Biochemist: The target is a COQ9 C-terminal domain-containing protein from Pseudomonadota, possibly just one domain of it: MIDETKAALIDALAQNAGFDGWTVKSLRMAFSALGQDPSEAELEFPGGRAEMIAAYFTLGDERMIAARRGQMAESGLTARVRAAVAERLALMDGEKEAVRRAMAWLVLPGNAPRLAKIIARMADAVWFAAGDKSADMSWYSKRAILGAVLSATLFYWLSDSSMDSEKTLAFLDRRLAGVGRIGKLKARLPRLPFPQHA

The starting binder is a nanobody: QVQLQESGGGLVQPGGSLRLSCAASGFTIDRSIMYWVRQAPEKGLEWVSVIVKYSSAAYYADSVKGRFTVSRDNAKNTLYLQMNSLKPEDAAQYYCAKGSRFSKKFEPGVRGQGTQVTVSS

Predicted complex (target, then binder):
Amino acid sequence: MIDETKAALIDALAQNAGFDGWTVKSLRMAFSALGQDPSEAELEFPGGRAEMIAAYFTLGDERMIAARRGQMAESGLTARVRAAVAERLALMDGEKEAVRRAMAWLVLPGNAPRLAKIIARMADAVWFAAGDKSADMSWYSKRAILGAVLSATLFYWLSDSSMDSEKTLAFLDRRLAGVGRIGKLKARLPRLPFPQHA
Amino acid sequence: QVQLQESGGGLVQPGGSLRLSCAASGFTIDRSIMYWVRQAPEKGLEWVSVIVKYSSAAYYADSVKGRFTVSRDNAKNTLYLQMNSLKPEDAAQYYCAKGSRFSKKFEPGVRGQGTQVTVSS
Repeated sequence: MIDETKAALIDALAQNAGFDGWTVKSLRMAFSALGQDPSEAELEFPGGRAEMIAAYFTLGDERMIAARRGQMAESGLTARVRAAVAERLALMDGEKEAVRRAMAWLVLPGNAPRLAKIIARMADAVWFAAGDKSADMSWYSKRAILGAVLSATLFYWLSDSSMDSEKTLAFLDRRLAGVGRIGKLKARLPRLPFPQHA
Repeated sequence: QVQLQESGGGLVQPGGSLRLSCAASGFTIDRSIMYWVRQAPEKGLEWVSVIVKYSSAAYYADSVKGRFTVSRDNAKNTLYLQMNSLKPEDAAQYYCAKGSRFSKKFEPGVRGQGTQVTVSS
């Protein structure tokens, strides 16, 4: 759980990262923007760019969960997943350039494990926020399915200039409809002969 | 279109109080880092306070700490600055600002027209 002080720094940092990148300069400016001594900046994020970006996405996941807590107005799991993803994107509104710079760095070959972890954690957070209690799928399958949807949706979102991300949400609806069809087809097939546990 | 409108300034005696308001439109104030800055005659902009996103957590310049309180009312999409124990040094044009690159050394990206605070001796 990211505490309130660190959350404030991450928010100010993300605001600056859109202009100056995920750098110590952006972090020092964030300290100054909050009336704090920038000489302490490197001690707060000793893991540098990687830690700053990971913390940004972790904070977004936590905020999405908090915003969706007790929200059961949507009647089905797919609708609740859609609402959680929409909220997750809305939390990055106004920070698109910072996210673009983070993703540009994360897609470099040395960062594949970092990007995979960020997407997997976001998938876990979306499933949790949607209130998924299904026993039909392993957590491996849940991560893989929603991880693929989130990856595609996030990259689509980076190029979307439509009002309130309308194009991205339509894209998301199409991806979620595909997931639903796979689930229905799977239910009609014979069960695998081996146990699902490892 | 982002717009900010400050109000609530006026003339007070030293030790007096004022409450400034900043009505925002075109964006959700809770989703933005918001600042109060001020400008005295013949001086540059001075950072006064900041309130963070999604929280009531706020930070203040040393010169106003303990005397000023920033807050917001999300239902009215309005930012407030409660100024107590006013000093002649506090006399300035006060602006609220929506931050995108705002810091003590940078010009605010979006601000209102401001509201004047005058402290008579």

Numbering is sequential along each chain. Where does the nanobody sit?

Structural biologist: On a mostly helical surface, with hydrophobic target residues such as A8, F19, L34 and L91 among acidic ones such as D11, D20 and E95. Every structure, gain, loss and tie here is a computational estimate rather than a measurement.

Biochemist: Take Y to E at position 59. Binder Y59 lies against target A8 and L34. I claim this mutant and the starting design are predicted to bind about equally. True or false?

Structural biologist: False; it is predicted to bind far worse. No reliable pose emerges, perhaps because a carboxylate suits that hydrophobic patch poorly.

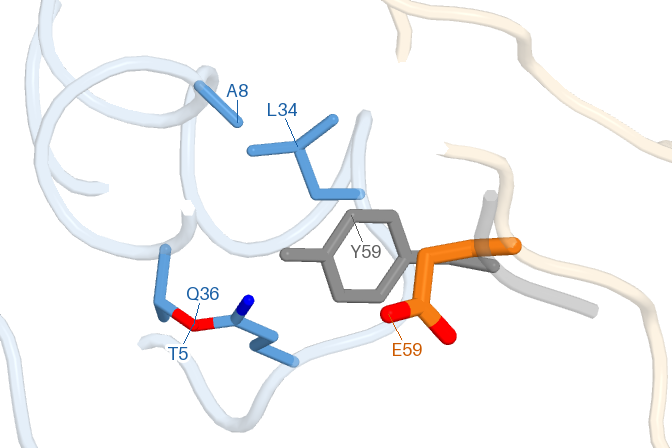
Y to E at position 59 near target A8 and L34, with the old side chain gray, the new orange and target residues blue. The close-ups each come from a single predicted structure, whose polar contacts are dashed; some don't hold up in repeat predictions, and the text doesn't count them.

Biochemist: Binder K53 forms salt bridges with target D11 and E95, close to the like-charged R63. Suppose we have K to N at position 53. Is that expected to be a poorer binder?

Structural biologist: Yes, a much poorer one in the prediction, with no dependable placement. Neutral asparagine presumably cannot replace those salt bridges.

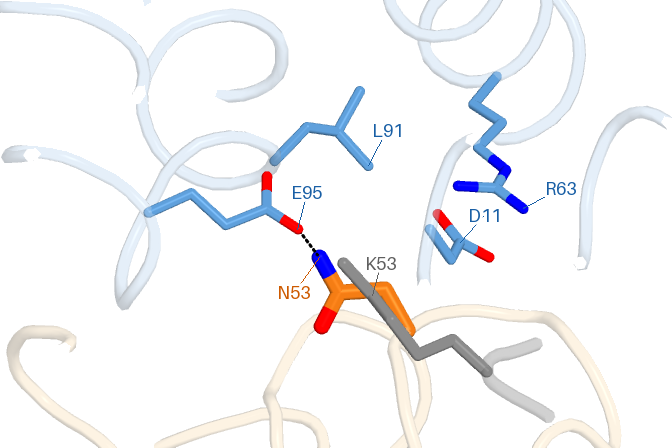
K to N at position 53, with target D11, R63 and E95.

Biochemist: Binder V52 touches target A8. True or false: V to W at position 52 weakens modelled binding.

Structural biologist: True, predicted binding falls sharply. The pose becomes uncertain, probably because tryptophan is too bulky so close to the helix.

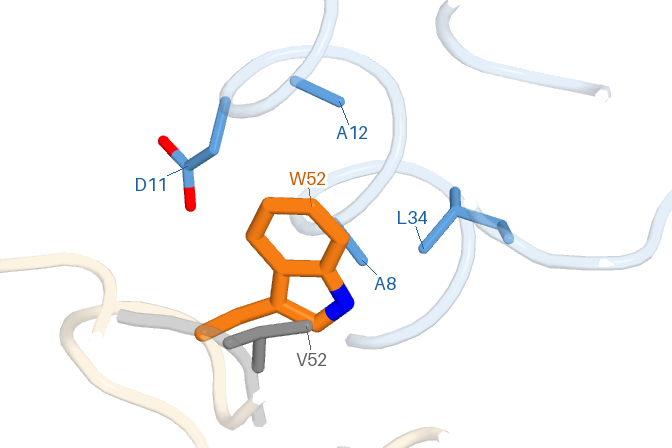
V to W at position 52, with target A8, A12 and L34.

Biochemist: Binder R101 contacts target F19 and M29 and pairs with D20, while binder F106 has no stable partner. Would R to Y at position 101 plus F to V at position 106 be expected to raise or lower binding?

Structural biologist: Neither; predicted binding is about level, so the start stays. Y101 still meets F19 and M29, and its hydrogen bond to D20 may compensate for the salt bridge.

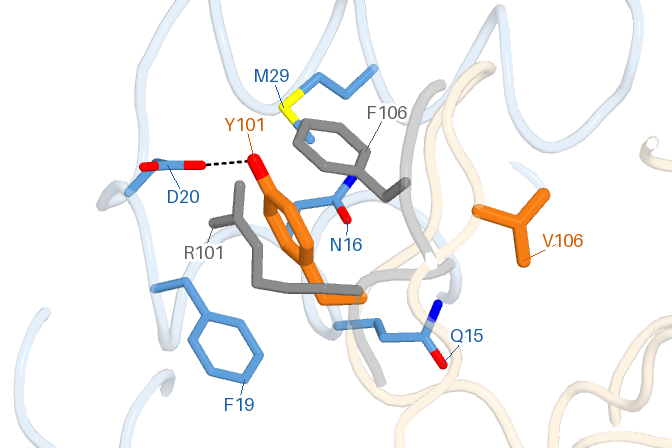
R to Y at position 101 and F to V at position 106, with target F19, D20 and M29.

Biochemist: Back to the lysine bridging target D11 and E95. Is weaker binding predicted for K to L at position 53?

Structural biologist: Yes, far weaker binding is predicted, without a trustworthy pose. Both a polar and a hydrophobic replacement fare badly, suggesting that the positive charge matters.

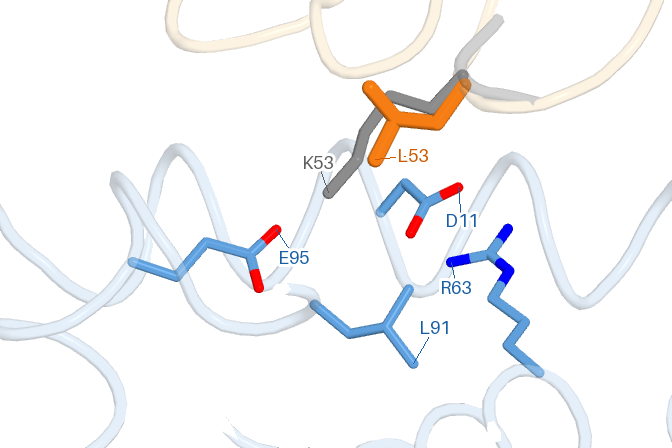
K to L at position 53, laid onto the earlier pose, with target D11 and E95.

Biochemist: Now R to Y at position 101 alone, replacing the arginine beside target F19, D20 and M29. The claim is that computed binding stays about equal. True or false?

Structural biologist: False; this mutant is predicted to bind better and becomes the best design so far. Yet Y101 holds no consistent contact here, and binder R31 loses its hydrogen bond to the target's A90 backbone, so the contacts don't explain the gain. The earlier replacement at position 106 apparently cancels it.

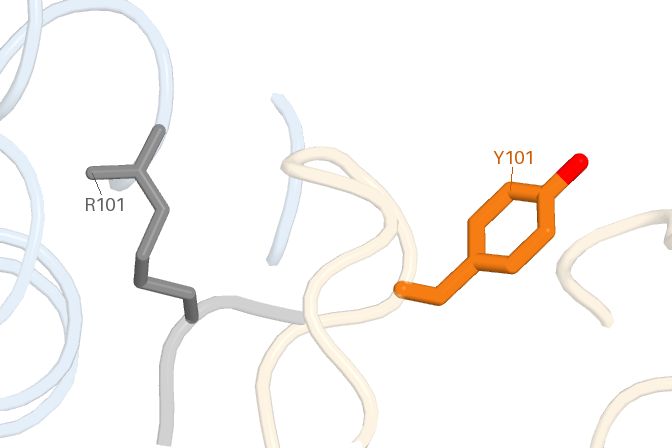
R to Y at position 101, with the old binder laid onto the new pose.

Biochemist: Binder R31 now only grazes target E87 and A90. Suppose we add R to Y at position 31. Does modelled binding suffer?

Structural biologist: Yes, severely, by prediction, and no clear pose remains. Attraction to acidic E87 may matter more than that light contact suggests.

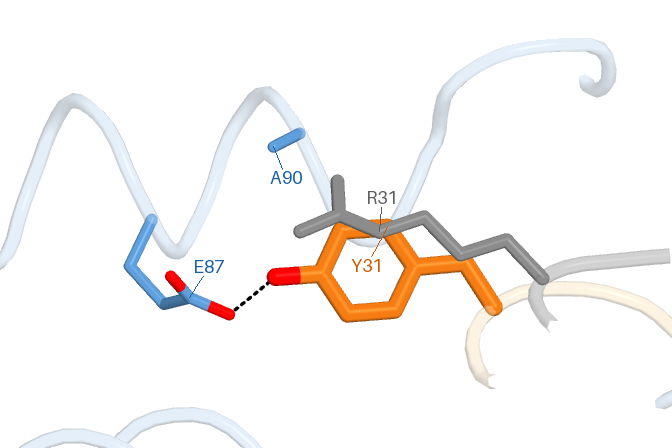
R to Y at position 31, with target E87 and A90.

Biochemist: Besides that arginine, consider binder S100, which hydrogen-bonds to target N16. True or false: R to E at position 31 with S to T at position 100 is predicted to make a weaker binder.

Structural biologist: True, computed binding is far weaker, and the placement is unreliable. Glutamate might repel target E87, or threonine might crowd N16; their effects can't be separated.

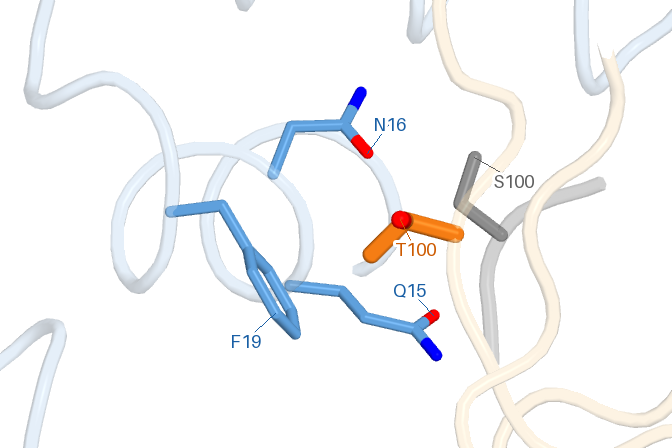
S to T at position 100, with target Q15, N16 and F19.

Biochemist: Relative to the best design so far, would V to S at position 52, where valine meets target A8, raise or lower predicted binding?

Structural biologist: Neither; expected binding hardly moves, and valine stays. Serine still touches A8, so a small residue seems to fit. Binder R31 regains its hydrogen bond to target A90, while binder W47 and S55 lose theirs to target A33 and E4.

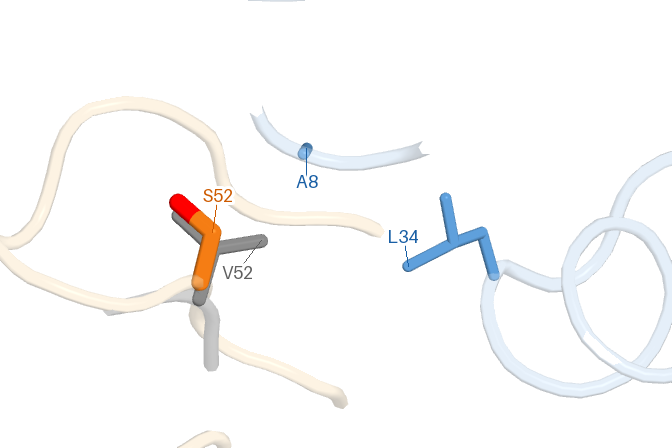
V to S at position 52, with target A8 and L34.

Biochemist: Binder Y54 rests on target R63 and L91, and binder G99 brushes target Q15. Would weaker binding be expected from Y to Q at position 54 with G to H at position 99?

Structural biologist: Yes, a large loss is predicted, with no convincing pose. Losing the aromatic ring or adding bulk at the glycine could each be responsible.

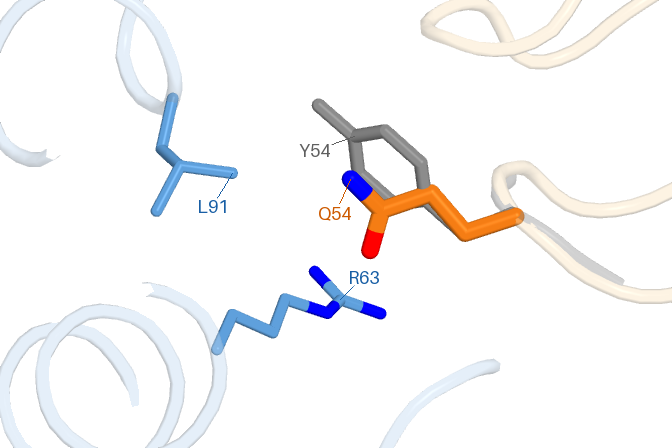
Y to Q at position 54, laid onto the earlier pose, with target R63 and L91.

Biochemist: Binder Y35 contacts target A33, and binder S100 bonds to target N16. I claim Y to E at position 35 with S to Y at position 100 leaves predicted binding about equal. True or false?

Structural biologist: False; modelled binding is far worse and the pose unresolved. A charge beside A33 or a large ring beside N16 may be to blame.

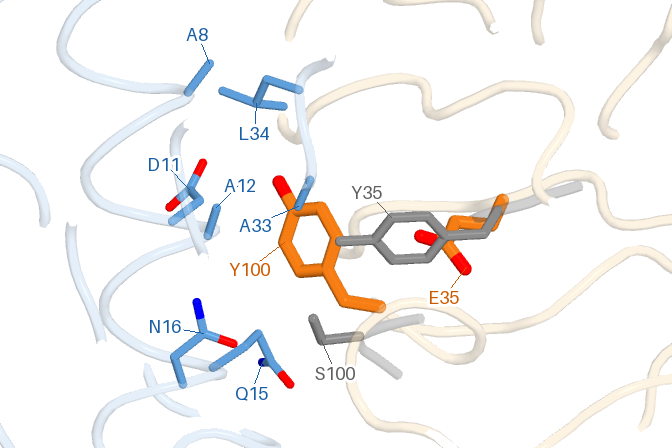
Y to E at position 35 and S to Y at position 100, with target N16 and A33.

Biochemist: Binder Y59 leans on target L34, and binder K105 on target F19. Suppose we have Y to S at position 59 and K to R at position 105. Is a poorer binder expected?

Structural biologist: Yes, predicted to be much poorer, with no secure placement. Serine may be too small to cover L34, though the arginine could also contribute.

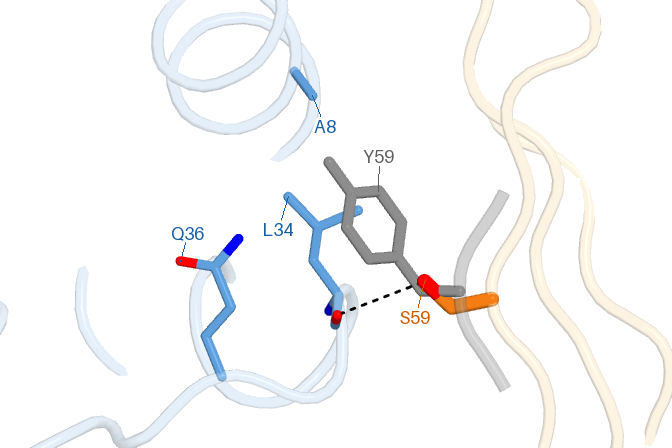
Y to S at position 59, with target A8, L34 and Q36.

Biochemist: True or false: Y to R at position 35, removing the ring against target A33, weakens computed binding.

Structural biologist: True, expected binding drops steeply, and no credible pose appears. Mutants with either charge here do badly, which suggests a preference for uncharged packing.

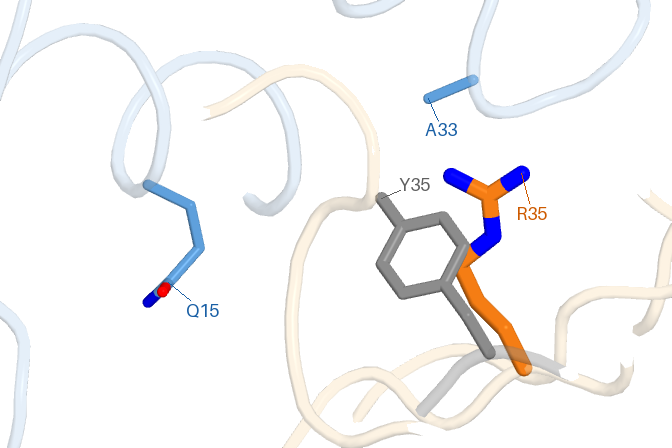
Y to R at position 35, with target Q15 and A33.

Biochemist: Would K to L at position 105, where lysine lies against target F19, be expected to raise or lower binding?

Structural biologist: Raise it greatly, the prediction says, making this the best design so far. L105 has no lasting target contact, but binder Y101 now sits against target N16 and D20, and the backbone of binder F102 hydrogen-bonds to N16. Leucine may act indirectly, letting the CDR3 loop settle better.

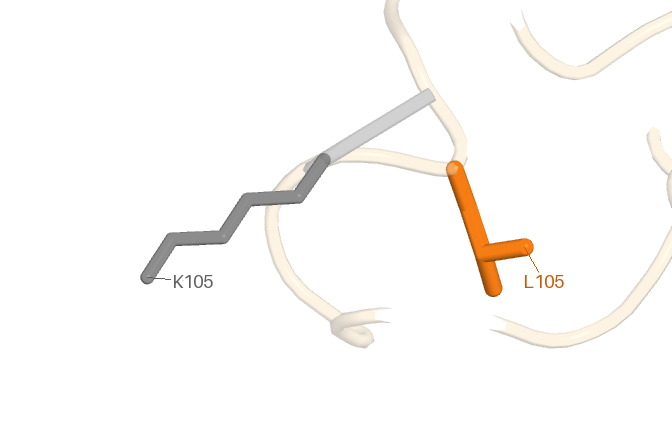
K to L at position 105, with the old binder laid onto the new pose.

Biochemist: Binder Y59 still touches target L34. Is weaker binding predicted for Y to M at position 59?

Structural biologist: No, comparable binding is expected, and tyrosine stays. Methionine only skims target L34 and Q36, but it may preserve hydrophobic cover that glutamate and serine cannot.

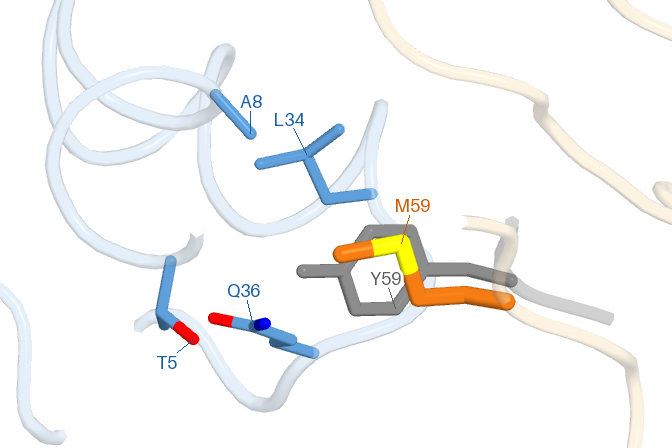
Y to M at position 59, with target L34 and Q36.

Biochemist: Binder I29 has no regular target partner, and binder V52 meets target A8. I claim I to V at position 29 with V to A at position 52 leaves modelled binding about equal. True or false?

Structural biologist: False; predicted binding improves, and both enter the best design so far. V29 also lacks a partner, A52 keeps the A8 contact, and binder Y59 reaches A8 too, although binder S55 loses its hydrogen bond to target E4. Alanine may allow a closer fit, but neither replacement can be credited alone.

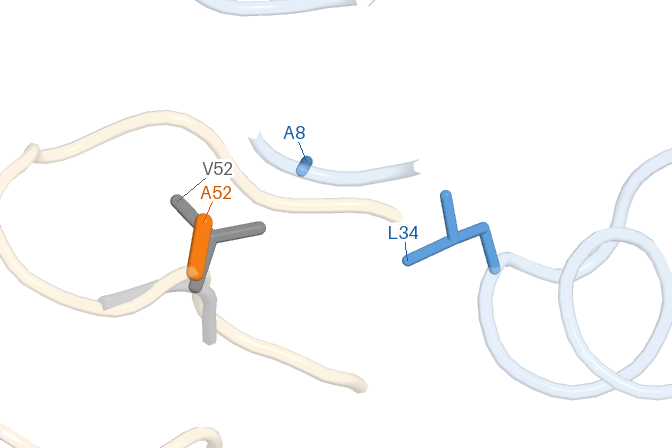
V to A at position 52, with target A8 and L34.

Biochemist: Binder Y54 contacts target R63 and L91, while binder F102 lies on target S32 and A33 and bonds through its backbone to N16. Suppose we have Y to R at position 54 and F to L at position 102. Is predicted binding poorer?

Structural biologist: Yes, far poorer as modelled, with no well-defined pose. Arginine may repel R63, and losing either ring could cost packing.

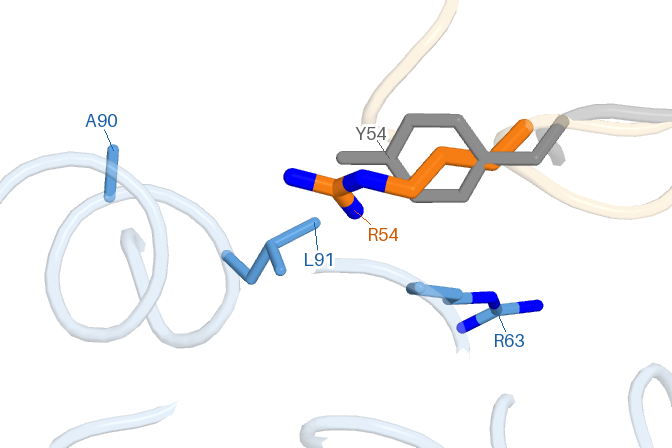
Y to R at position 54, with target R63, A90 and L91.

Biochemist: Binder P108 makes no persistent target contact. True or false: P to G at position 108 weakens computed binding.

Structural biologist: True, it is predicted to weaken, so proline stays. Glycine has no stable partner either, so contacts offer no explanation; perhaps the loop becomes too flexible.

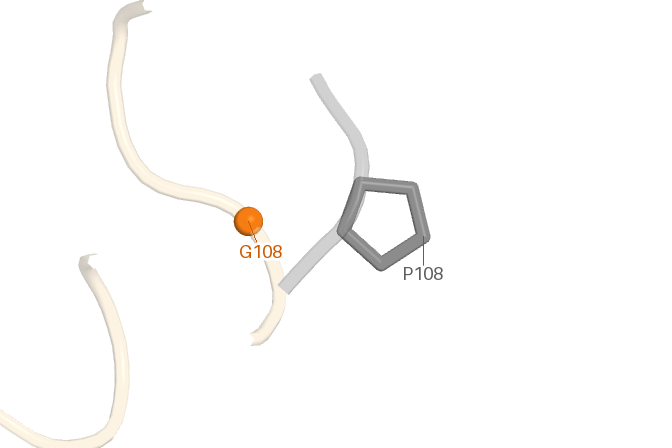
P to G at position 108, with the old binder laid onto the new pose.

Biochemist: Which design is best overall?

Structural biologist: The one carrying V29, A52, Y101 and L105, predicted to bind far better than the start, with a confidently modelled interface: QVQLQESGGGLVQPGGSLRLSCAASGFTVDRSIMYWVRQAPEKGLEWVSVIAKYSSAAYYADSVKGRFTVSRDNAKNTLYLQMNSLKPEDAAQYYCAKGSYFSKLFEPGVRGQGTQVTVSS

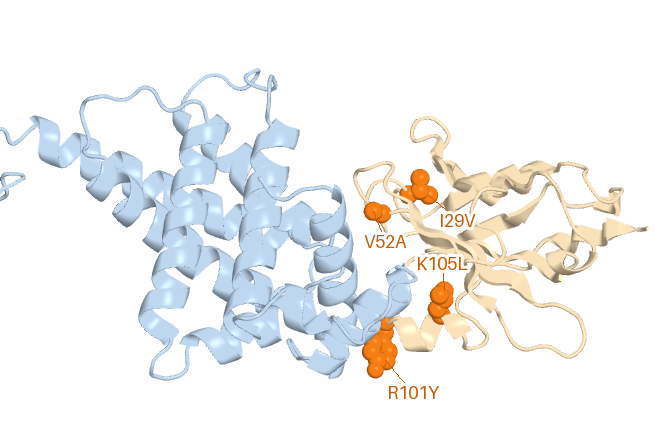
The final complex, target pale blue and binder pale orange, with side chains that differ from the start as orange spheres.

Biochemist: What does this target want from a binder?

Structural biologist: The predictions favor positive charges facing its acids: binder K53 with target D11 and E95, and binder R31, which ends up salt-bridged to target E87. They favor uncharged packing by binder Y35, W47, V50 and Y59 around target A33 and L34, with methionine tolerated at position 59, and a small side chain at position 52 facing target A8.

Aromatic rings carry much of the rest: binder Y54 on target R63 and L91, binder F102 on target S32 and A33, and binder Y101 across target N16, F19 and M29, with a hydrogen bond to D20. Binder L105 and P108 are preferred, seemingly as loop support.

The predictions disfavor removing the positive charges at binder positions 31 and 53, adding bulk at 52, or putting a charge at 35 or an acid at 59. Larger residues at 99 and 100 also look risky, though that evidence comes only from paired replacements.